The surface that the binder covers on this target, an HPr domain-containing protein from Fictibacillus, is formed by two helical stretches and the strands and loops beside them. It is largely nonpolar, with scattered hydroxyl groups and positive charges.

Target sequence: MKNISSRSYSANGKITAAKAMSILKTAHKYKNKVFISREGMTLPAQQLASLVSFFLTLKEGESFLVIAEGRDADAFLDHLHHQFQ

Starting binder, a 92-residue miniprotein: SLDKLFDELEKKMLEYVDEMAELGVPEKISKKYRKIVKKSVKLMRKEVKKNGDPAKVVVKIVKDLLKKDPSSKEFYEVMLALGLRLIKMAAQ

Nothing here is measured in a laboratory: every structure and every outcome is a computed prediction.

At the start, the binder's helix 1 lies against the target's T16, A17, A18, V52 and L56. Its helix 4 runs along the target's A49, V52, S53, F54, L56 and T57 and reaches M41. Each step mutates the best design so far and is compared with it.

Swap in L23P and K88E, and the binder ends up weaker in the prediction. L23, in helix 1, rests on the target's A18, and K88, in helix 4, on its M41. The variant has no reliable modelled pose. Proline may disrupt the helix, but the charge reversal could also contribute.

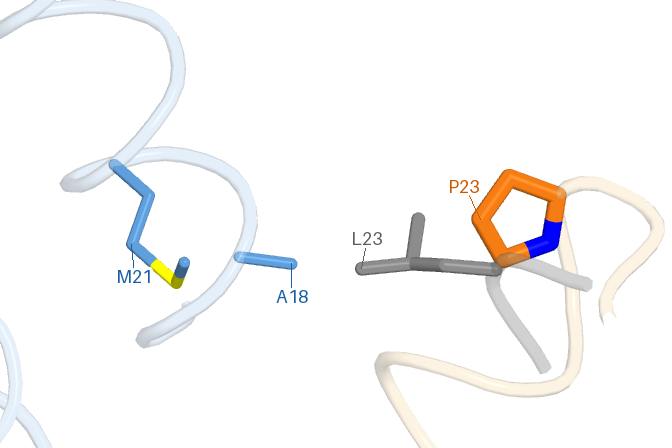
L23P near the target's A18 and M21, with the old side chain gray, the new one orange and target residues blue. Throughout, dashed lines are the polar contacts of just the one model drawn; the text counts only contacts that most of the models share.

With K12R and E19K in place, predicted binding is much weaker than for the starting design. In helix 1, K12 hydrogen-bonds to the backbone of the target's L56, and E19 to its T16 and the backbone of A17. The variant cannot be placed with confidence. Lysine cannot accept hydrogen bonds as glutamate does, a possible cost that cannot be separated from that of K12R.

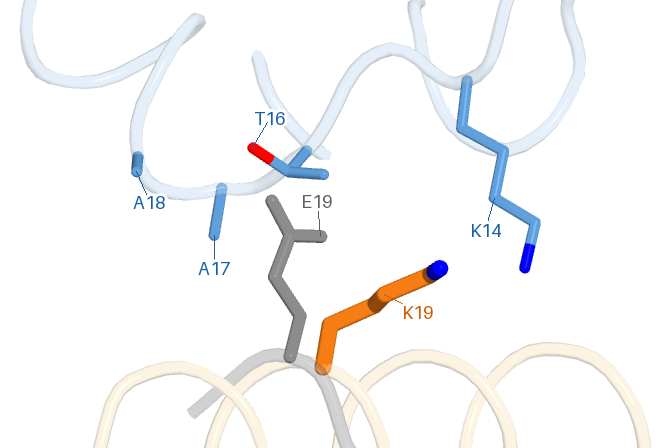
E19K beside the target's K14, T16, A17 and A18.

In the Y16V, R85Y variant, computed recognition of the target is far poorer. The binder's Y16 spans the target's A17, V52 and L56, while R85 lies over its S53, F54 and T57. No dependable pose emerges. Valine may be too short to replace the ring at 16, though either mutation could be responsible.

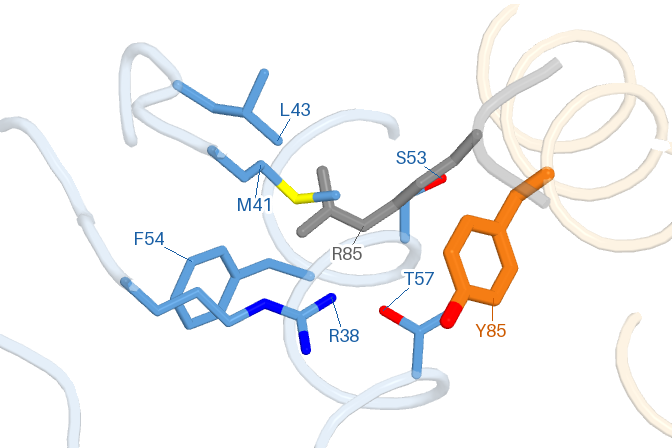
R85Y among the target's R38, M41, L43, S53, F54 and T57.

Swap in V78Y and the binder is expected to be much weaker. V78, in helix 4, fits against the target's A49 and V52. This single mutation leaves the binding mode uncertain, suggesting that the site has too little room for an aromatic ring.

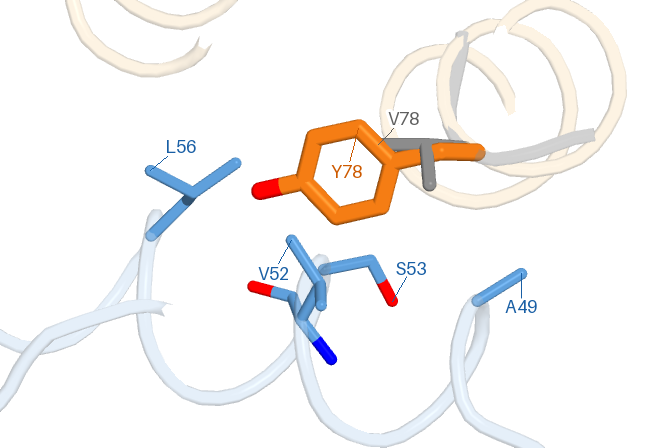
V78Y laid onto the earlier design's pose, by the target's A49, V52, S53 and L56.

With Y33H and R85V in place, predicted binding is stronger, and both mutations are carried forward. Position 33, in helix 2, makes no lasting target contact before or after. R85 hydrogen-bonds to the target's T57 but sits near the like charge of its R38; valine gives up that bond and packs against M41 and T57. The binder's M20 also gains contact with the target's M21. Relief of repulsion is a plausible explanation, although R85V is not tested alone.

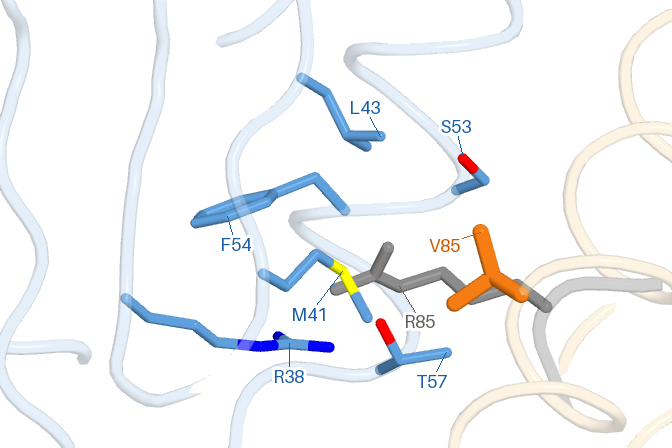
R85V with the target's R38, M41, L43, S53, F54 and T57.

In the N51S, A81S variant, modelled recognition improves, making this the best design so far. Position 51, in helix 2, has no persistent target contact in either form. In helix 4, S81 keeps alanine's contact with the target's A49 and adds hydrogen bonds to the A49 backbone and to S53. A small hydroxyl seems well matched to this spot, though N51S may contribute indirectly.

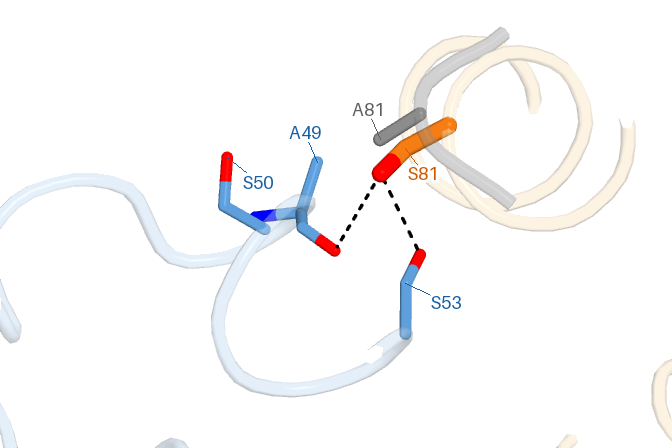
A81S next to the target's A49, S50 and S53.

Swap in L86M and the binder is predicted to bind much like the best design so far. L86, in helix 4, leans on the target's T57, whereas methionine only grazes it. Close packing here appears dispensable, at least with a nonpolar replacement. Leucine stays.

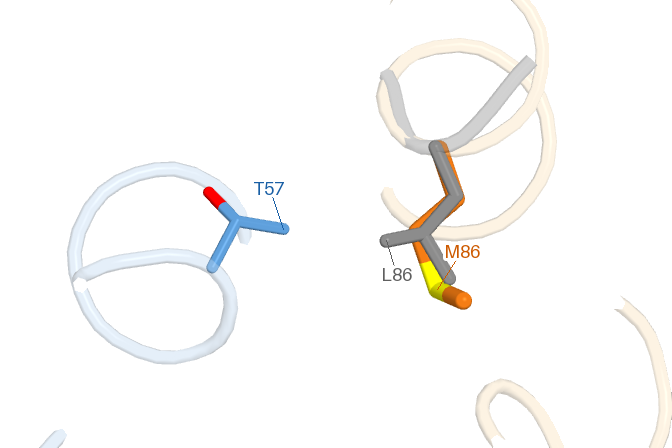
L86M beside the target's T57.

With L82M in place, computed binding is stronger, and the mutation is kept. Leucine in this helix 4 position touches the target's L56 and makes a backbone hydrogen bond to S53. Methionine loses that bond but packs across V52, S53 and L56, probably helped by its flexible, unbranched chain. Elsewhere, the binder's E15 and E19 form salt bridges with the target's K14, and its E74 meets the target's L48, so the benefit may extend beyond the mutated site.

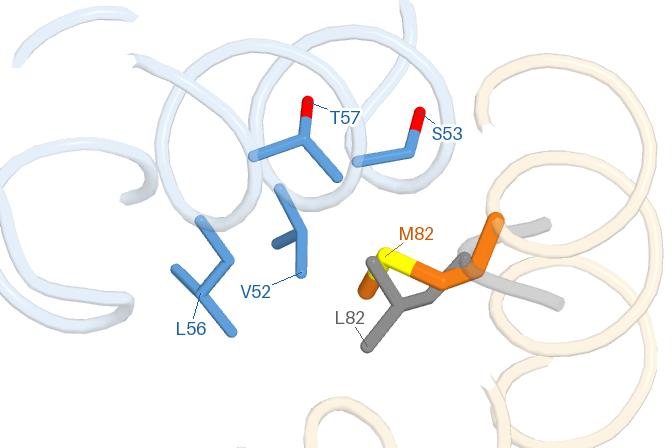
L82M against the target's V52, S53, L56 and T57.

In the L86N variant, predicted recognition is far poorer. Asparagine hardly reaches the target's T57, and the binder's V85 loses contact with the target's S53. Methionine also lets go of T57, without penalty, so that contact does not explain the result. Asparagine's polarity or low helix propensity may instead unsettle helix 4.

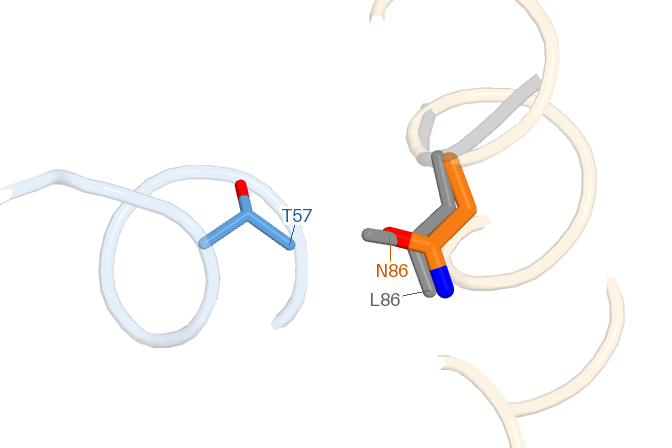
L86N near the target's T57.

Swap in M82S and V85Y, and the modelled binder ends up much weaker. S82 hydrogen-bonds to the target's S53 but abandons methionine's packing on V52 and L56. Y85 reaches the target's L43 and F54 while leaving T57. The salt bridges to the target's K14 disappear, as does the binder's S81 bond to the A49 backbone. The new contacts apparently cannot make up for these losses.

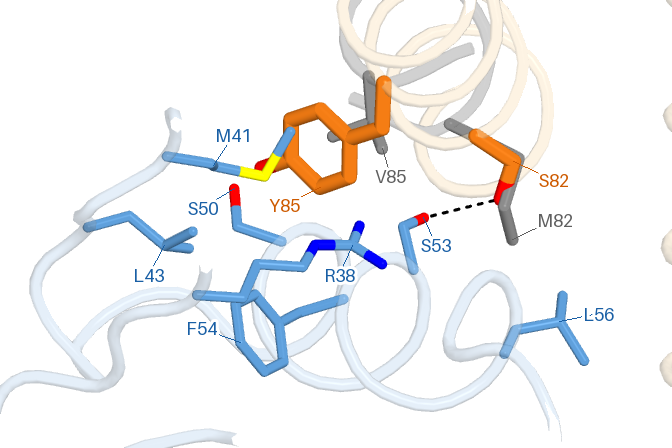
V85Y and M82S amid the target's R38, M41, L43, S50, S53, F54 and L56.

With E74L and K88I in place, binding is expected to be weaker. At position 74, in helix 4, leucine contacts the target's L48 just as glutamate does. I88 trades lysine's hydrogen bond to the backbone of the target's G40 for packing on M41. Making both positions nonpolar brings no benefit, but the cost cannot be assigned to either.

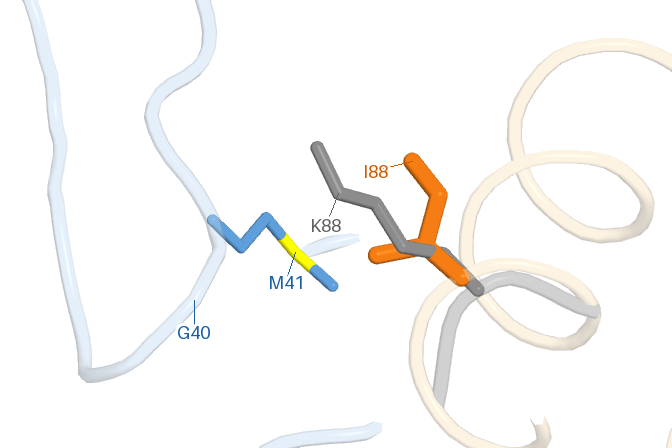
K88I by the target's G40 and M41.

In the V85R, K88I variant, computed recognition is far poorer. R85 hydrogen-bonds to the target's S53 but returns a positive charge to the vicinity of its R38. I88 loses the G40 bond and scarcely brushes M41, and the salt bridges to the target's K14 are gone. K88I also features in the milder previous loss, which casts suspicion on arginine without isolating it.

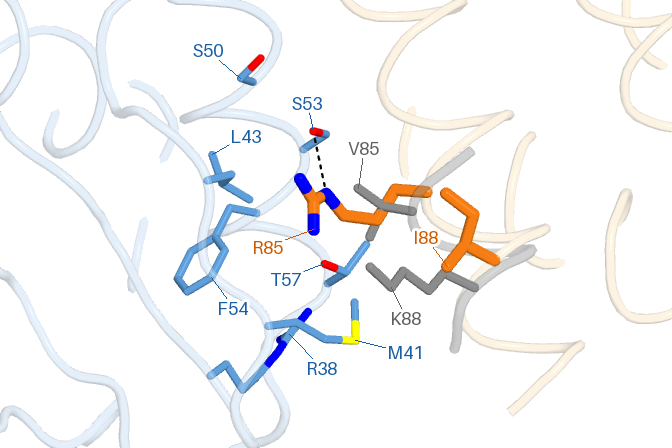
V85R and K88I with the target's R38, M41, L43, S50, S53, F54 and T57.

Swap in M20L and M82I, and the predicted binder is much weaker. In helix 1, L20 all but loses methionine's contact with the target's M21. I82 retains the target's S53 and L56 but misses V52. Both replacements are still hydrophobic, so the shorter reach and branched shape of one or both probably matter.

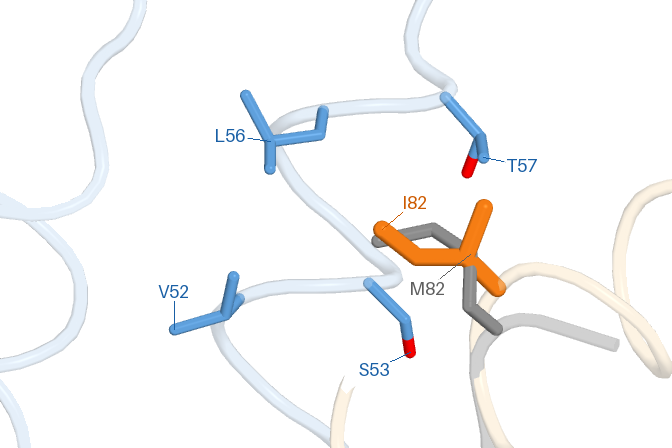
M82I facing the target's V52, S53, L56 and T57.

With Y16F and M89F in place, modelled binding is weaker. F16 keeps the target's A17 and V52 and adds L56. F89, in helix 4, exchanges methionine's contact with the target's T57 for R38 and M41. The binder's E74 and V85 lose the target's L48 and S53 respectively, hinting at a shift of helix 4, but the contacts do not single out a cause.

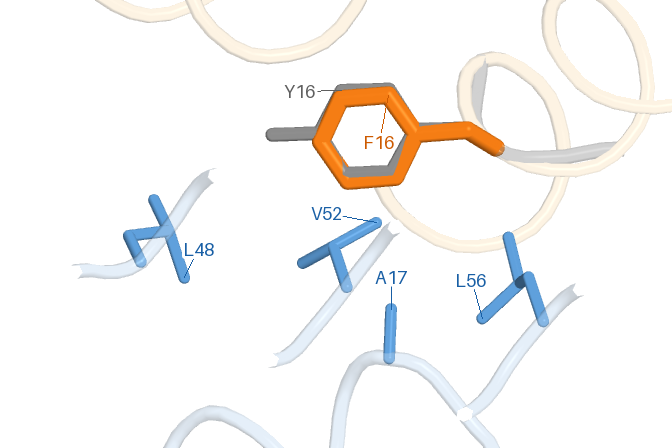
Y16F among the target's A17, L48, V52 and L56.

In the M20E, V85R variant, recognition is predicted to be far poorer. E20 holds no stable target contact, where methionine packs on the target's M21. R85 regains its hydrogen bond to the target's T57 but again lies close to R38. Repulsion and lost nonpolar packing are both plausible costs.

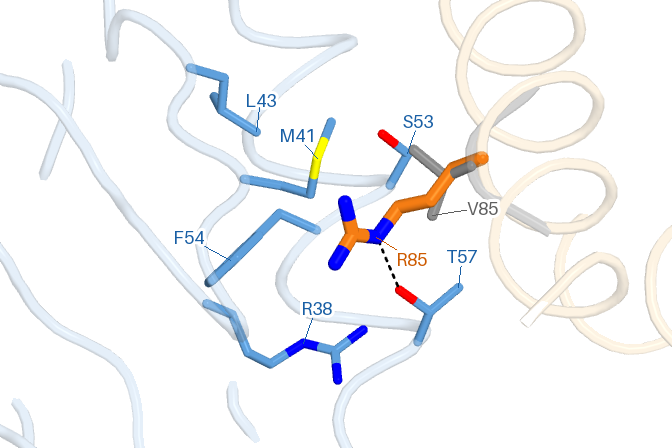
V85R alongside the target's R38, M41, L43, S53, F54 and T57.

Swap in S81P and the binder ends up much weaker in the prediction, with no trustworthy pose. Proline lacks the hydroxyl with which serine can bond to the target's A49 backbone and S53. Since alanine also lacks it and still docks, distortion of helix 4 is the likelier main cause.

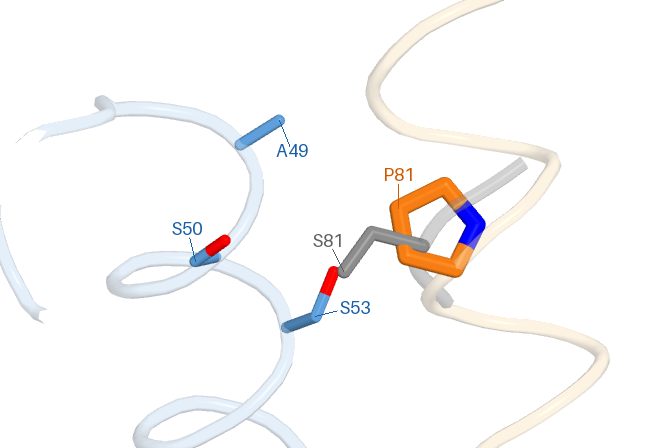
S81P by the target's A49, S50 and S53.

With K88R in place, computed binding is about the same, and lysine is retained. Arginine lies against the target's M41 instead of hydrogen-bonding to the G40 backbone. That particular bond therefore seems replaceable, at least by another long, positive side chain.

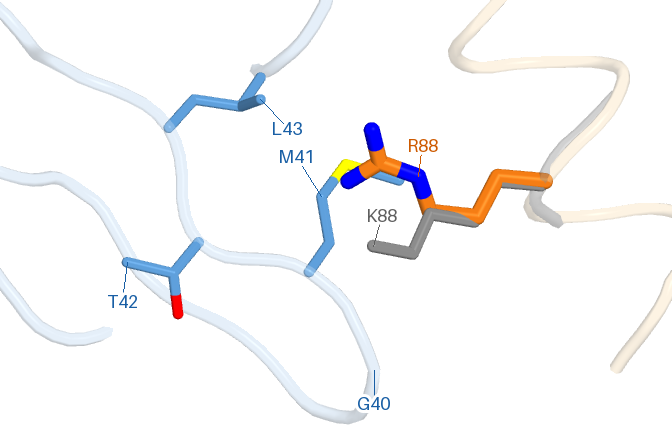
K88R near the target's G40, M41, T42 and L43.

In the E15K variant, predicted recognition is poorer. E15, in helix 1, pairs with the target's K14; lysine instead rests on its L56. The binder's E19 loses its salt bridge to K14 too, suggesting that this edge of the target prefers a negatively charged partner.

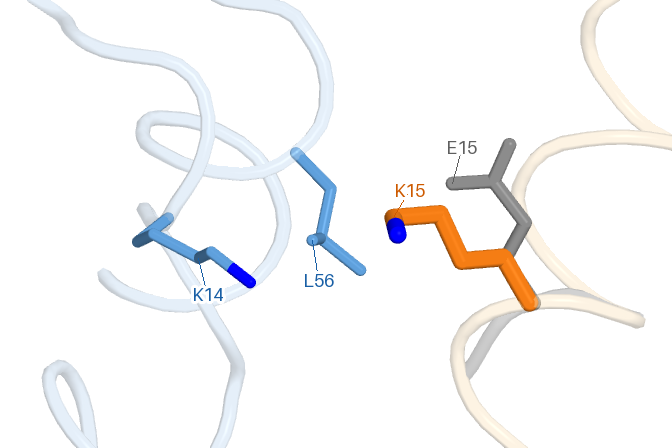
E15K with the target's K14 and L56.

The best design overall carries Y33H, N51S, A81S, L82M and R85V, and is predicted to bind far better than the starting design, with a confidently modelled interface.

Final binder: SLDKLFDELEKKMLEYVDEMAELGVPEKISKKHRKIVKKSVKLMRKEVKKSGDPAKVVVKIVKDLLKKDPSSKEFYEVMLSMGLVLIKMAAQ

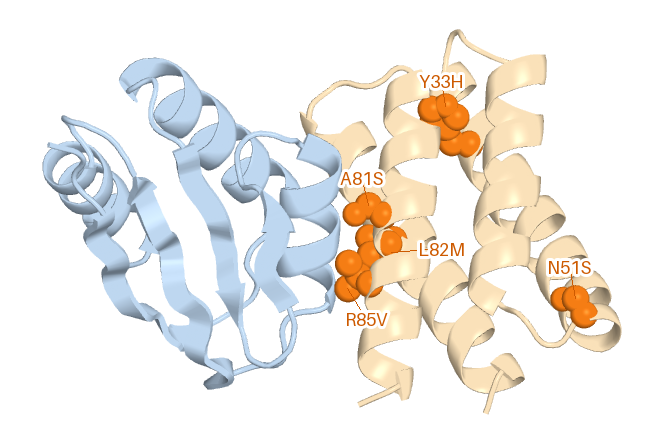
The final complex, with the target pale blue, the binder pale orange and side chains that differ from the start as orange spheres.

The predictions favor a binder whose helix 4 fits closely along the target's A49 to T57. That means a compact nonpolar residue at binder position 78, a small hydroxyl at 81 for the target's A49 backbone and S53, and methionine at 82 across V52, S53 and L56. Position 85 does best as a small, uncharged valine near the target's M41 and R38. Leucine or methionine suits 86, and lysine or arginine suits 88.

On helix 1, they favor acidic residues at 15 and 19 facing the target's K14. They also support keeping K12 by the target's L56, Y16 over its A17 and V52, and M20 against its M21, although these three positions, like E19, are changed only in paired mutations.

The changes that the predictions argue against are proline in either contact helix, tyrosine at 78, asparagine at 86 and lysine at 15. On evidence from paired mutations, they also discourage serine or isoleucine at 82, and arginine or tyrosine at 85.